# A nanobody against a DUF2249 domain

The surface we are looking at is mostly helical: one helix runs through the middle, with part of a second helix on one side and a short strand on the other. It belongs to a DUF2249 domain-containing protein from Bdellovibrionales, and our binder, a nanobody, covers it with both CDR loops and framework.

Here is the target: MKEFVIEAQKIEPMHRHSYIFESFDNLEGGDSLVIVNNHDPLPLLRQFGESRPNQFVDEYLEKGPNVWKLRLTKKKKEGCCGFCE

And here is the starting nanobody: EVQLLESGGGEVQPGGSLRLSCAASGFTISSYQMSWYRQAPGKQREWVSTISKDGKIEYAESVKGRFTISRDNAKNTLYLQMSSLRAEDTAVYYCARYTVSLSAYQIQLDVVWGQGTLVTVKP

Modelled complex:
Amino acid sequence: MKEFVIEAQKIEPMHRHSYIFESFDNLEGGDSLVIVNNHDPLPLLRQFGESRPNQFVDEYLEKGPNVWKLRLTKKKKEGCCGFCE
Amino acid sequence: EVQLLESGGGEVQPGGSLRLSCAASGFTISSYQMSWYRQAPGKQREWVSTISKDGKIEYAESVKGRFTISRDNAKNTLYLQMSSLRAEDTAVYYCARYTVSLSAYQIQLDVVWGQGTLVTVKP
């Protein structure tokens, strides 16, 4: 289970959307992104919920006021547990 | 060689429409996240829209409801349909291929840019 940290303020504004969403799409199931920002990433979380419903679990690790941390954990695909042994 | 070539820019009146095209060569467009960006005079380049490998679409808030991104995989071409154009949409428009690689310690970004096509909205 791997966790990748994205410090949004270190990414040029024009790249942030593509960087974050493509990074999530390239995660394996059970891996996470942690998005570190200087303000509430709620607009980003809404976009994830709209475009990638049921694909992640979100958790705020820190809720400001100066540092915000949002973890997005990619869900594993259903169906391997009973037959993998 | 990977190349992106934009076309379809021009002058248009406010409220008008234009369709931009981005012909890709050297790779299969459906295998990558593809995006449109724009750069107005004196401003930084900004993200406009993205279509993911599996077809998921995102728009910048400033263009949502007015612009539509699409692709034609048979022609290996990305499109941006622009409608209800405003003066603030005046910019050079670029298409881009984004690739992100995840490793144990870092995320690596690679971006291929086109040369751009100018859109001018005149009053």

Every structure and outcome you will see is computed, with designs judged at the modelled interface and nothing measured. Numbering runs sequentially along each chain, without an antibody scheme. Each trial mutates the parent, our best design so far.

## CDR1 and CDR2 against the helices

Trial 1 changes Thr50 to Tyr and Ser52 to Met in CDR2, and the result is a predicted loss. Thr50 only grazes target His17 and Ser18, as Ser52 does target Asp25 and Arg52. The mutant cannot be placed reliably, so crowding by the larger side chains is only a guess.

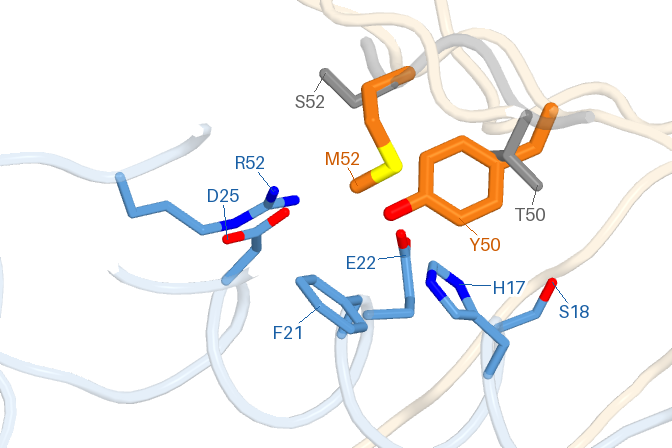
Thr50 to Tyr and Ser52 to Met, with old side chains gray, new ones orange, and target residues, including His17, Ser18, Asp25 and Arg52, blue. Throughout, dashed lines are the polar contacts of just the one model drawn; the text follows the consensus of the predictions, so the two can differ.

Trial 2 takes Gln33 to Ser in CDR1 and Lys56 to Gln in CDR2, and the modelled interaction gets much stronger. Gln33 hydrogen-bonds to target Ser18 and rests against Glu22, whereas the shorter serine bonds to Glu22 itself. Position 56 still lies against target Arg52, but no longer brings a positive charge to it. Either change could explain the gain, which comes although binder Val100 loses a backbone bond to target Asn26 and Trp113 leaves target Met14. This becomes the parent.

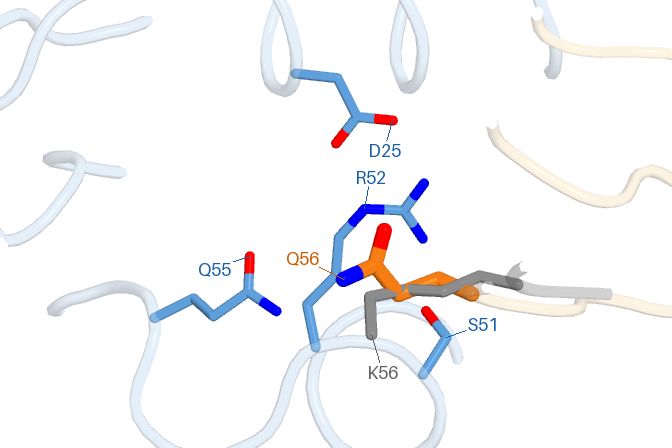
Lys56 to Gln, beside target Ser51, Arg52 and Gln55.

## Around the target's histidines

Trial 3 pairs Lys53 to Pro in CDR2 with Tyr98 to Phe in CDR3, for a large predicted loss. Proline gives up the lysine's hydrogen bond to target Asn26. Phenylalanine still sits on target His15 and Ser18, but lacks the hydroxyl that bonds to His15. Two polar links go at once, and we cannot divide the blame.

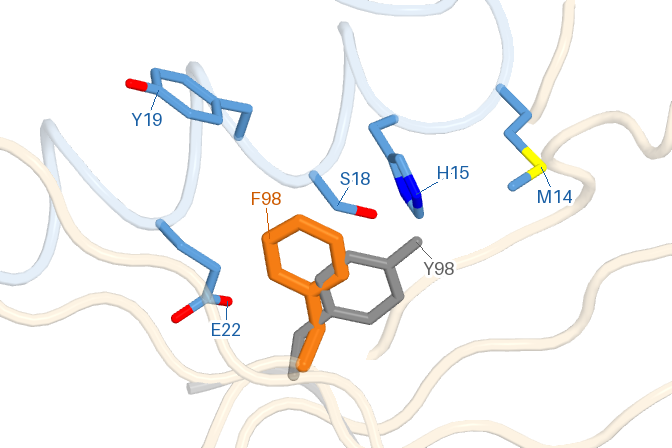
Tyr98 to Phe, with target His15 and Ser18.

In trial 4, Glu58 to Tyr in CDR2 joins Tyr98 to Phe, and the modelled interaction is much weaker. Glu58 hydrogen-bonds to target His17 and forms a salt bridge with Arg52. Tyrosine keeps the packing on target His17, Phe21 and Ser51, but offers Arg52 only a neutral hydrogen bond. The bond to target His15 also disappears.

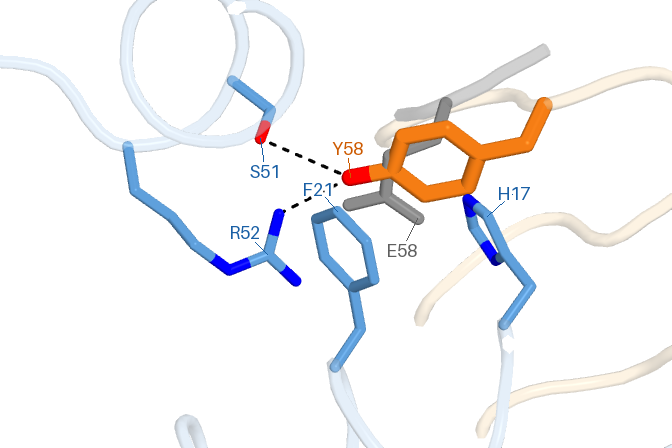
Glu58 to Tyr, among target His17, Phe21, Ser51 and Arg52.

Trial 5, Ser52 to Asp with Tyr98 to Phe, brings a large predicted loss. There is no dependable pose to inspect, though an acid near target Asp25 could plausibly be repelled.

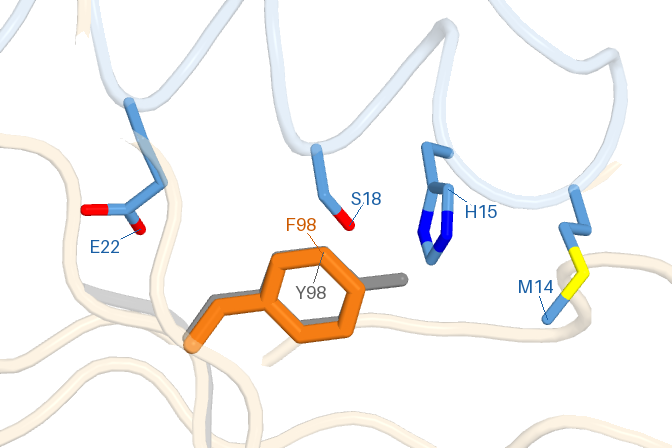
Tyr98 to Phe, near target Met14, His15, Ser18 and Glu22.

## CDR2 and CDR3 across the central helix

With Tyr59 to Leu in CDR2 and Val100 to Tyr in CDR3, trial 6 weakens the modelled interaction sharply. In the parent, the backbone of Tyr59 bonds to target Gln47, and Val100 nestles against target Glu22 and Ser23. A ring may not fit the valine's space, but the mutant's placement is too uncertain to tell.

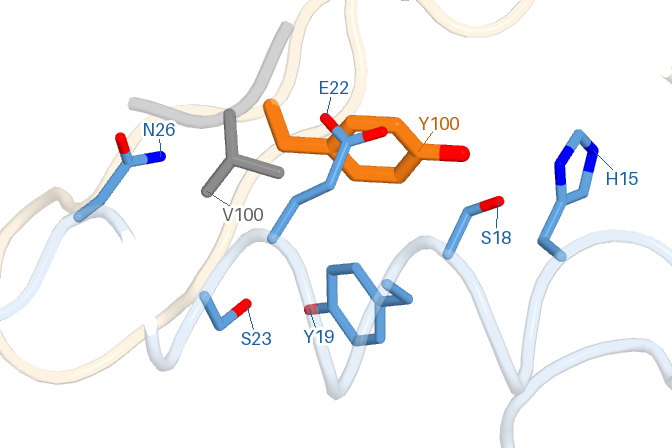
Val100 to Tyr, facing target Glu22, Ser23 and Asn26.

Trial 7 combines Glu58 to Tyr with Ala104 to Gly in CDR3, and the predicted loss is large. Tyr58 hydrogen-bonds to target Asp25 and Arg52, but the salt bridge is gone. Gly104 brushes target Lys2 and Phe4, where alanine has no lasting contact. Binder Tyr98 and Leu102 also lose packing on target His15 and Ser23, respectively.

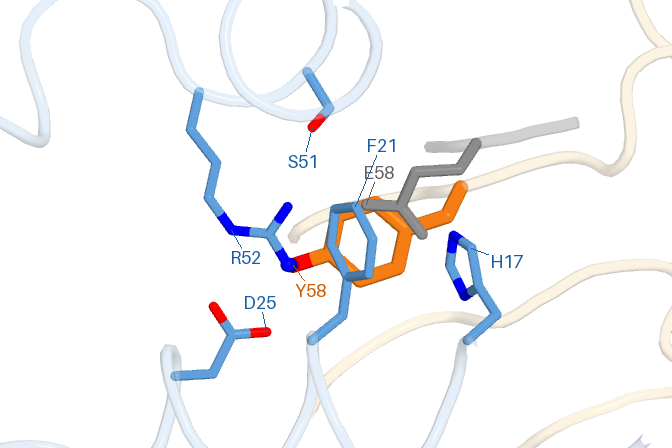
Glu58 to Tyr, with target Phe21, Asp25 and Arg52.

For trial 8 we have Tyr98 to Phe and Leu102 to Tyr, both in CDR3, and the modelled interaction gets weaker. Leu102 covers target Phe4, Ser23, Asn26 and Leu27, where strand meets helix. Tyrosine keeps those contacts and adds a hydrogen bond to the Ser23 backbone, perhaps partly offsetting the missing bond to target His15.

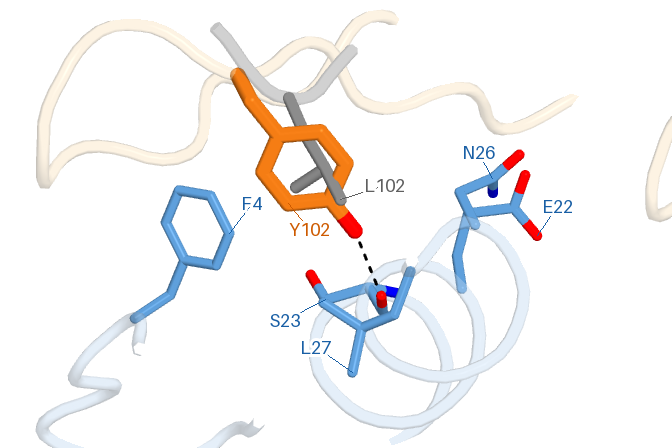
Leu102 to Tyr, against target Phe4, Ser23, Asn26 and Leu27.

Trial 9 takes Tyr98 to Lys alongside Leu102 to Tyr, and a large predicted loss follows. No trustworthy pose emerges. Only position 98 differs from trial 8, which suggests that a ring serves target His15 and Ser18 better than a flexible, charged chain.

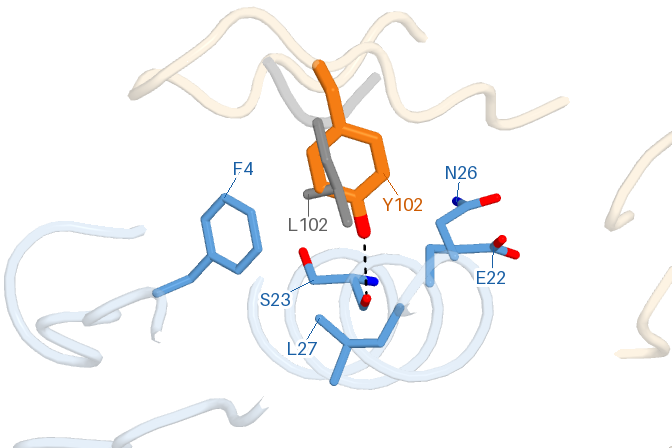
Leu102 to Tyr, near target Phe4, Glu22 and Leu27.

## Along the target's strand

Trial 10 changes Ile29 to Phe in CDR1 and Tyr105 to Gly in CDR3, and the result is a predicted gain. Position 29 has no stable target contact either way. Tyr105 skims target Lys2, Glu3 and Phe4, and glycine skims only Phe4. Elsewhere, binder Trp113 regains target Met14, and target Gln47 trades its bond to the binder's Tyr59 backbone for packing with Glu58. The mutated residues' own contacts do not explain the gain, so the effect may be indirect. Both mutations pass into the new parent.

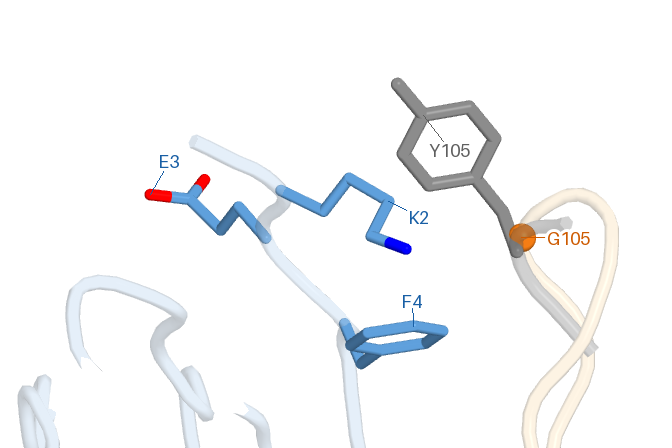
Tyr105 to Gly, beside target Lys2, Glu3 and Phe4.

In trial 11, Gln56 to Thr and, in CDR3, Ile107 to Trp leave the modelled interaction far weaker. Ile107 fits among target Phe4, Ile6, Tyr19 and Ser23. Tryptophan keeps Phe4 and the backbone bond to Tyr19, and reaches target Asn26, but loses the remaining packing. Binder Leu102 comes off target Asn26 and Leu27, as though displaced by the bulky ring. Thr56, meanwhile, no longer reaches target Arg52.

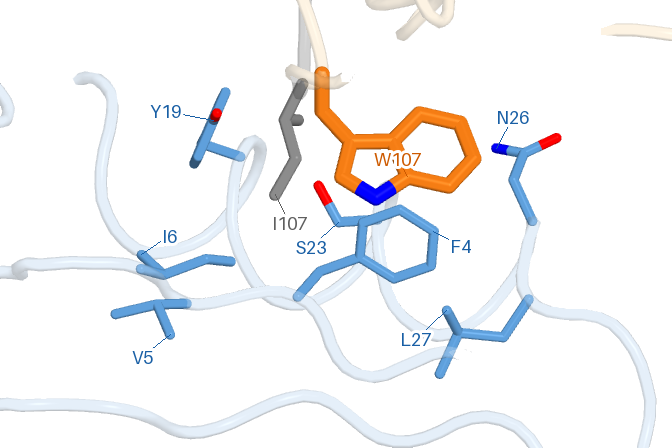
Ile107 to Trp, among target Phe4, Ile6, Tyr19 and Asn26.

## The helical face, from His15 to Arg52

Trial 12 pairs Tyr98 to Phe with Gln106 to Lys in CDR3, for a predicted loss. Either residue at 106 hardly meets target Phe4, so the missing hydrogen bond to target His15 is the likelier cause. Binder Gln56, Glu58 and Ile107 also shed some packing.

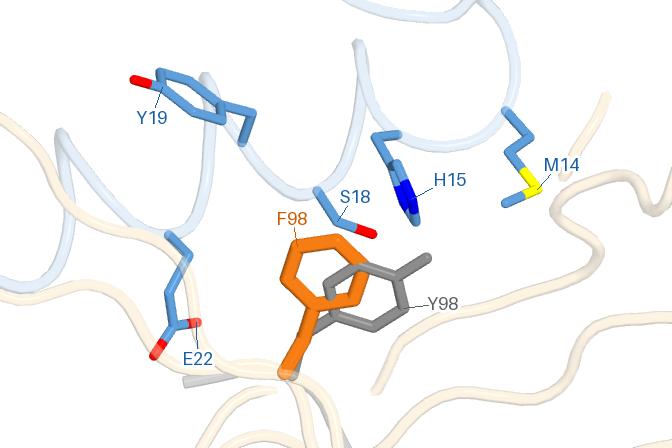
Tyr98 to Phe, beside target His15, Ser18 and Tyr19.

Trial 13 applies Ser52 to Asp and Tyr98 to Phe to the current parent, and the modelled interaction weakens greatly. Unlike in trial 5, we get a pose, and Asp52 does sit near the like charge of target Asp25. Phe98 spreads onto target Tyr19 and Glu22 but cannot bond to His15. Binder Tyr37 also loses its bond to the target Met14 backbone, and Gln56 moves from target Ser51 and Arg52 to Gln55.

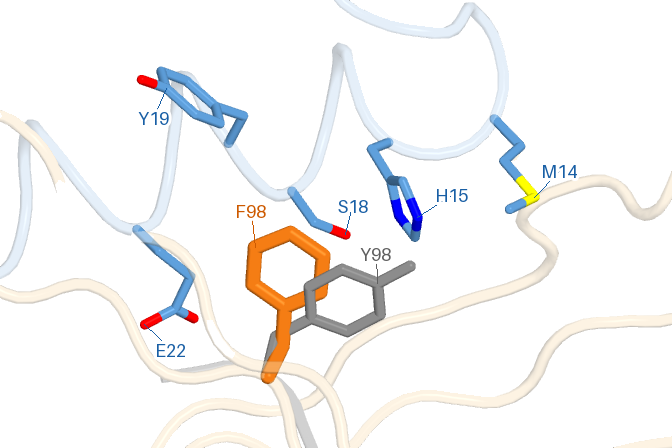
Tyr98 to Phe, with target His15, Tyr19 and Glu22.

Glu58 to Tyr and Gln106 to Lys make up trial 14, a large predicted loss. Position 106 stays at the fringe. Tyr58 gives up the salt bridge to target Arg52, the hydrogen bond to Ser51 and the packing on Gln47, and its neutral contacts with Arg52 apparently do not compensate.

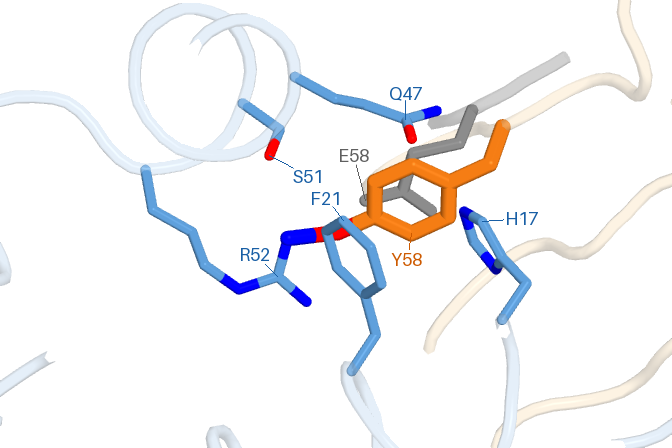
Glu58 to Tyr, near target Gln47, Ser51 and Arg52.

Trial 15 takes Thr50 to Met and Leu102 to Gly, and the modelled interaction gets much weaker. The binder has no well-defined placement. Glycine removes the side chain that covers target Phe4 and Leu27, and methionine may crowd target His17 and Ser18, so either could be responsible.

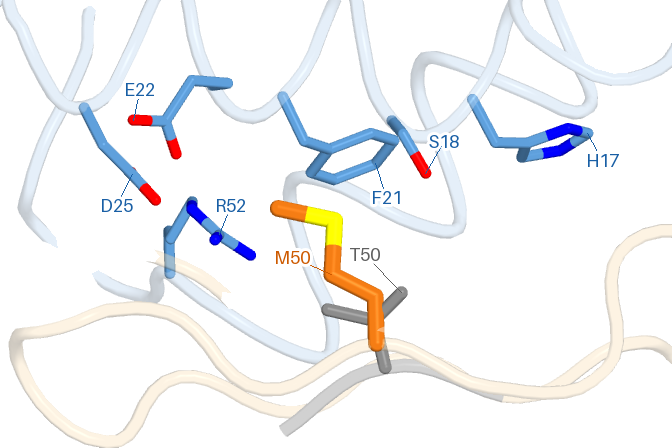
Thr50 to Met, facing target His17, Ser18 and Phe21.

Trial 16 combines Glu58 to Tyr with Thr99 to Ser in CDR3, giving a large predicted loss. Neither residue at 99 makes lasting contact, while Tyr58 again replaces the salt bridge to target Arg52 with a hydrogen bond. That points toward the lost charge, although Glu58 to Tyr is never tested alone.

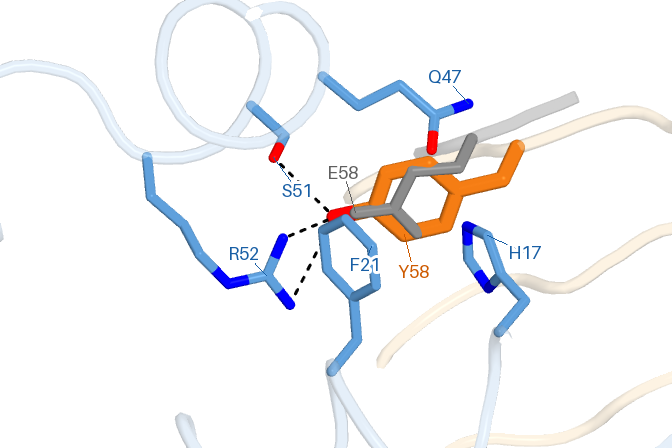
Glu58 to Tyr, with target His17, Phe21, Ser51 and Arg52.

## The whole interface

Our best design comes from trial 10 and carries Ile29 to Phe, Gln33 to Ser, Lys56 to Gln and Tyr105 to Gly. It shows a large predicted gain over the start, with an interface modelled at moderate confidence.

Here is its sequence: EVQLLESGGGEVQPGGSLRLSCAASGFTFSSYSMSWYRQAPGKQREWVSTISKDGQIEYAESVKGRFTISRDNAKNTLYLQMSSLRAEDTAVYYCARYTVSLSAGQIQLDVVWGQGTLVTVKP

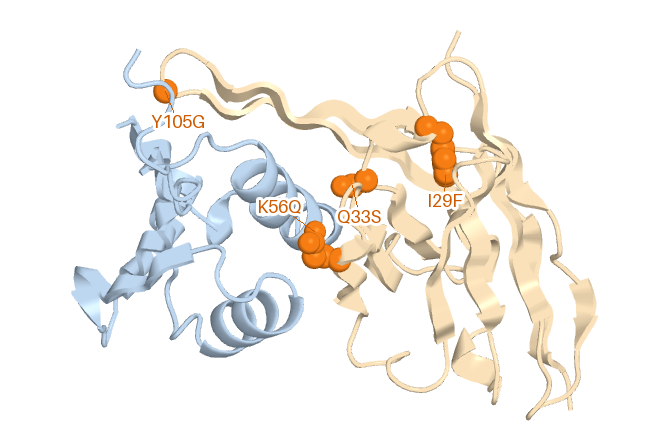
The final complex, with the target pale blue, the binder pale orange, and side chains that differ from the start as orange spheres.

So what does this target want? Because the mutations come in pairs, each single preference is an inference. The predictions favor two polar anchors: glutamate at binder position 58 to pair with target Arg52, and tyrosine at 98 to give target His15 both a ring and a hydroxyl. They also favor a small hydrogen-bond donor at 33 facing target Glu22, together with neutral glutamine at 56 beside target Arg52.

In CDR3, they favor the medium-sized aliphatic side chains of Val100, Leu102 and Ile107, which cover the central helix and adjoining strand. Binder Leu109 rests on target His15 and Tyr19, and framework Tyr37, Arg45, Trp47 and Trp113 cover target Met14, His17 and Ser18, though no trial varies them.

The predictions argue against an acid at binder position 52 near target Asp25, extra bulk at 50, 100 or 107, glycine at 102, and trading either anchor's polar chemistry for packing.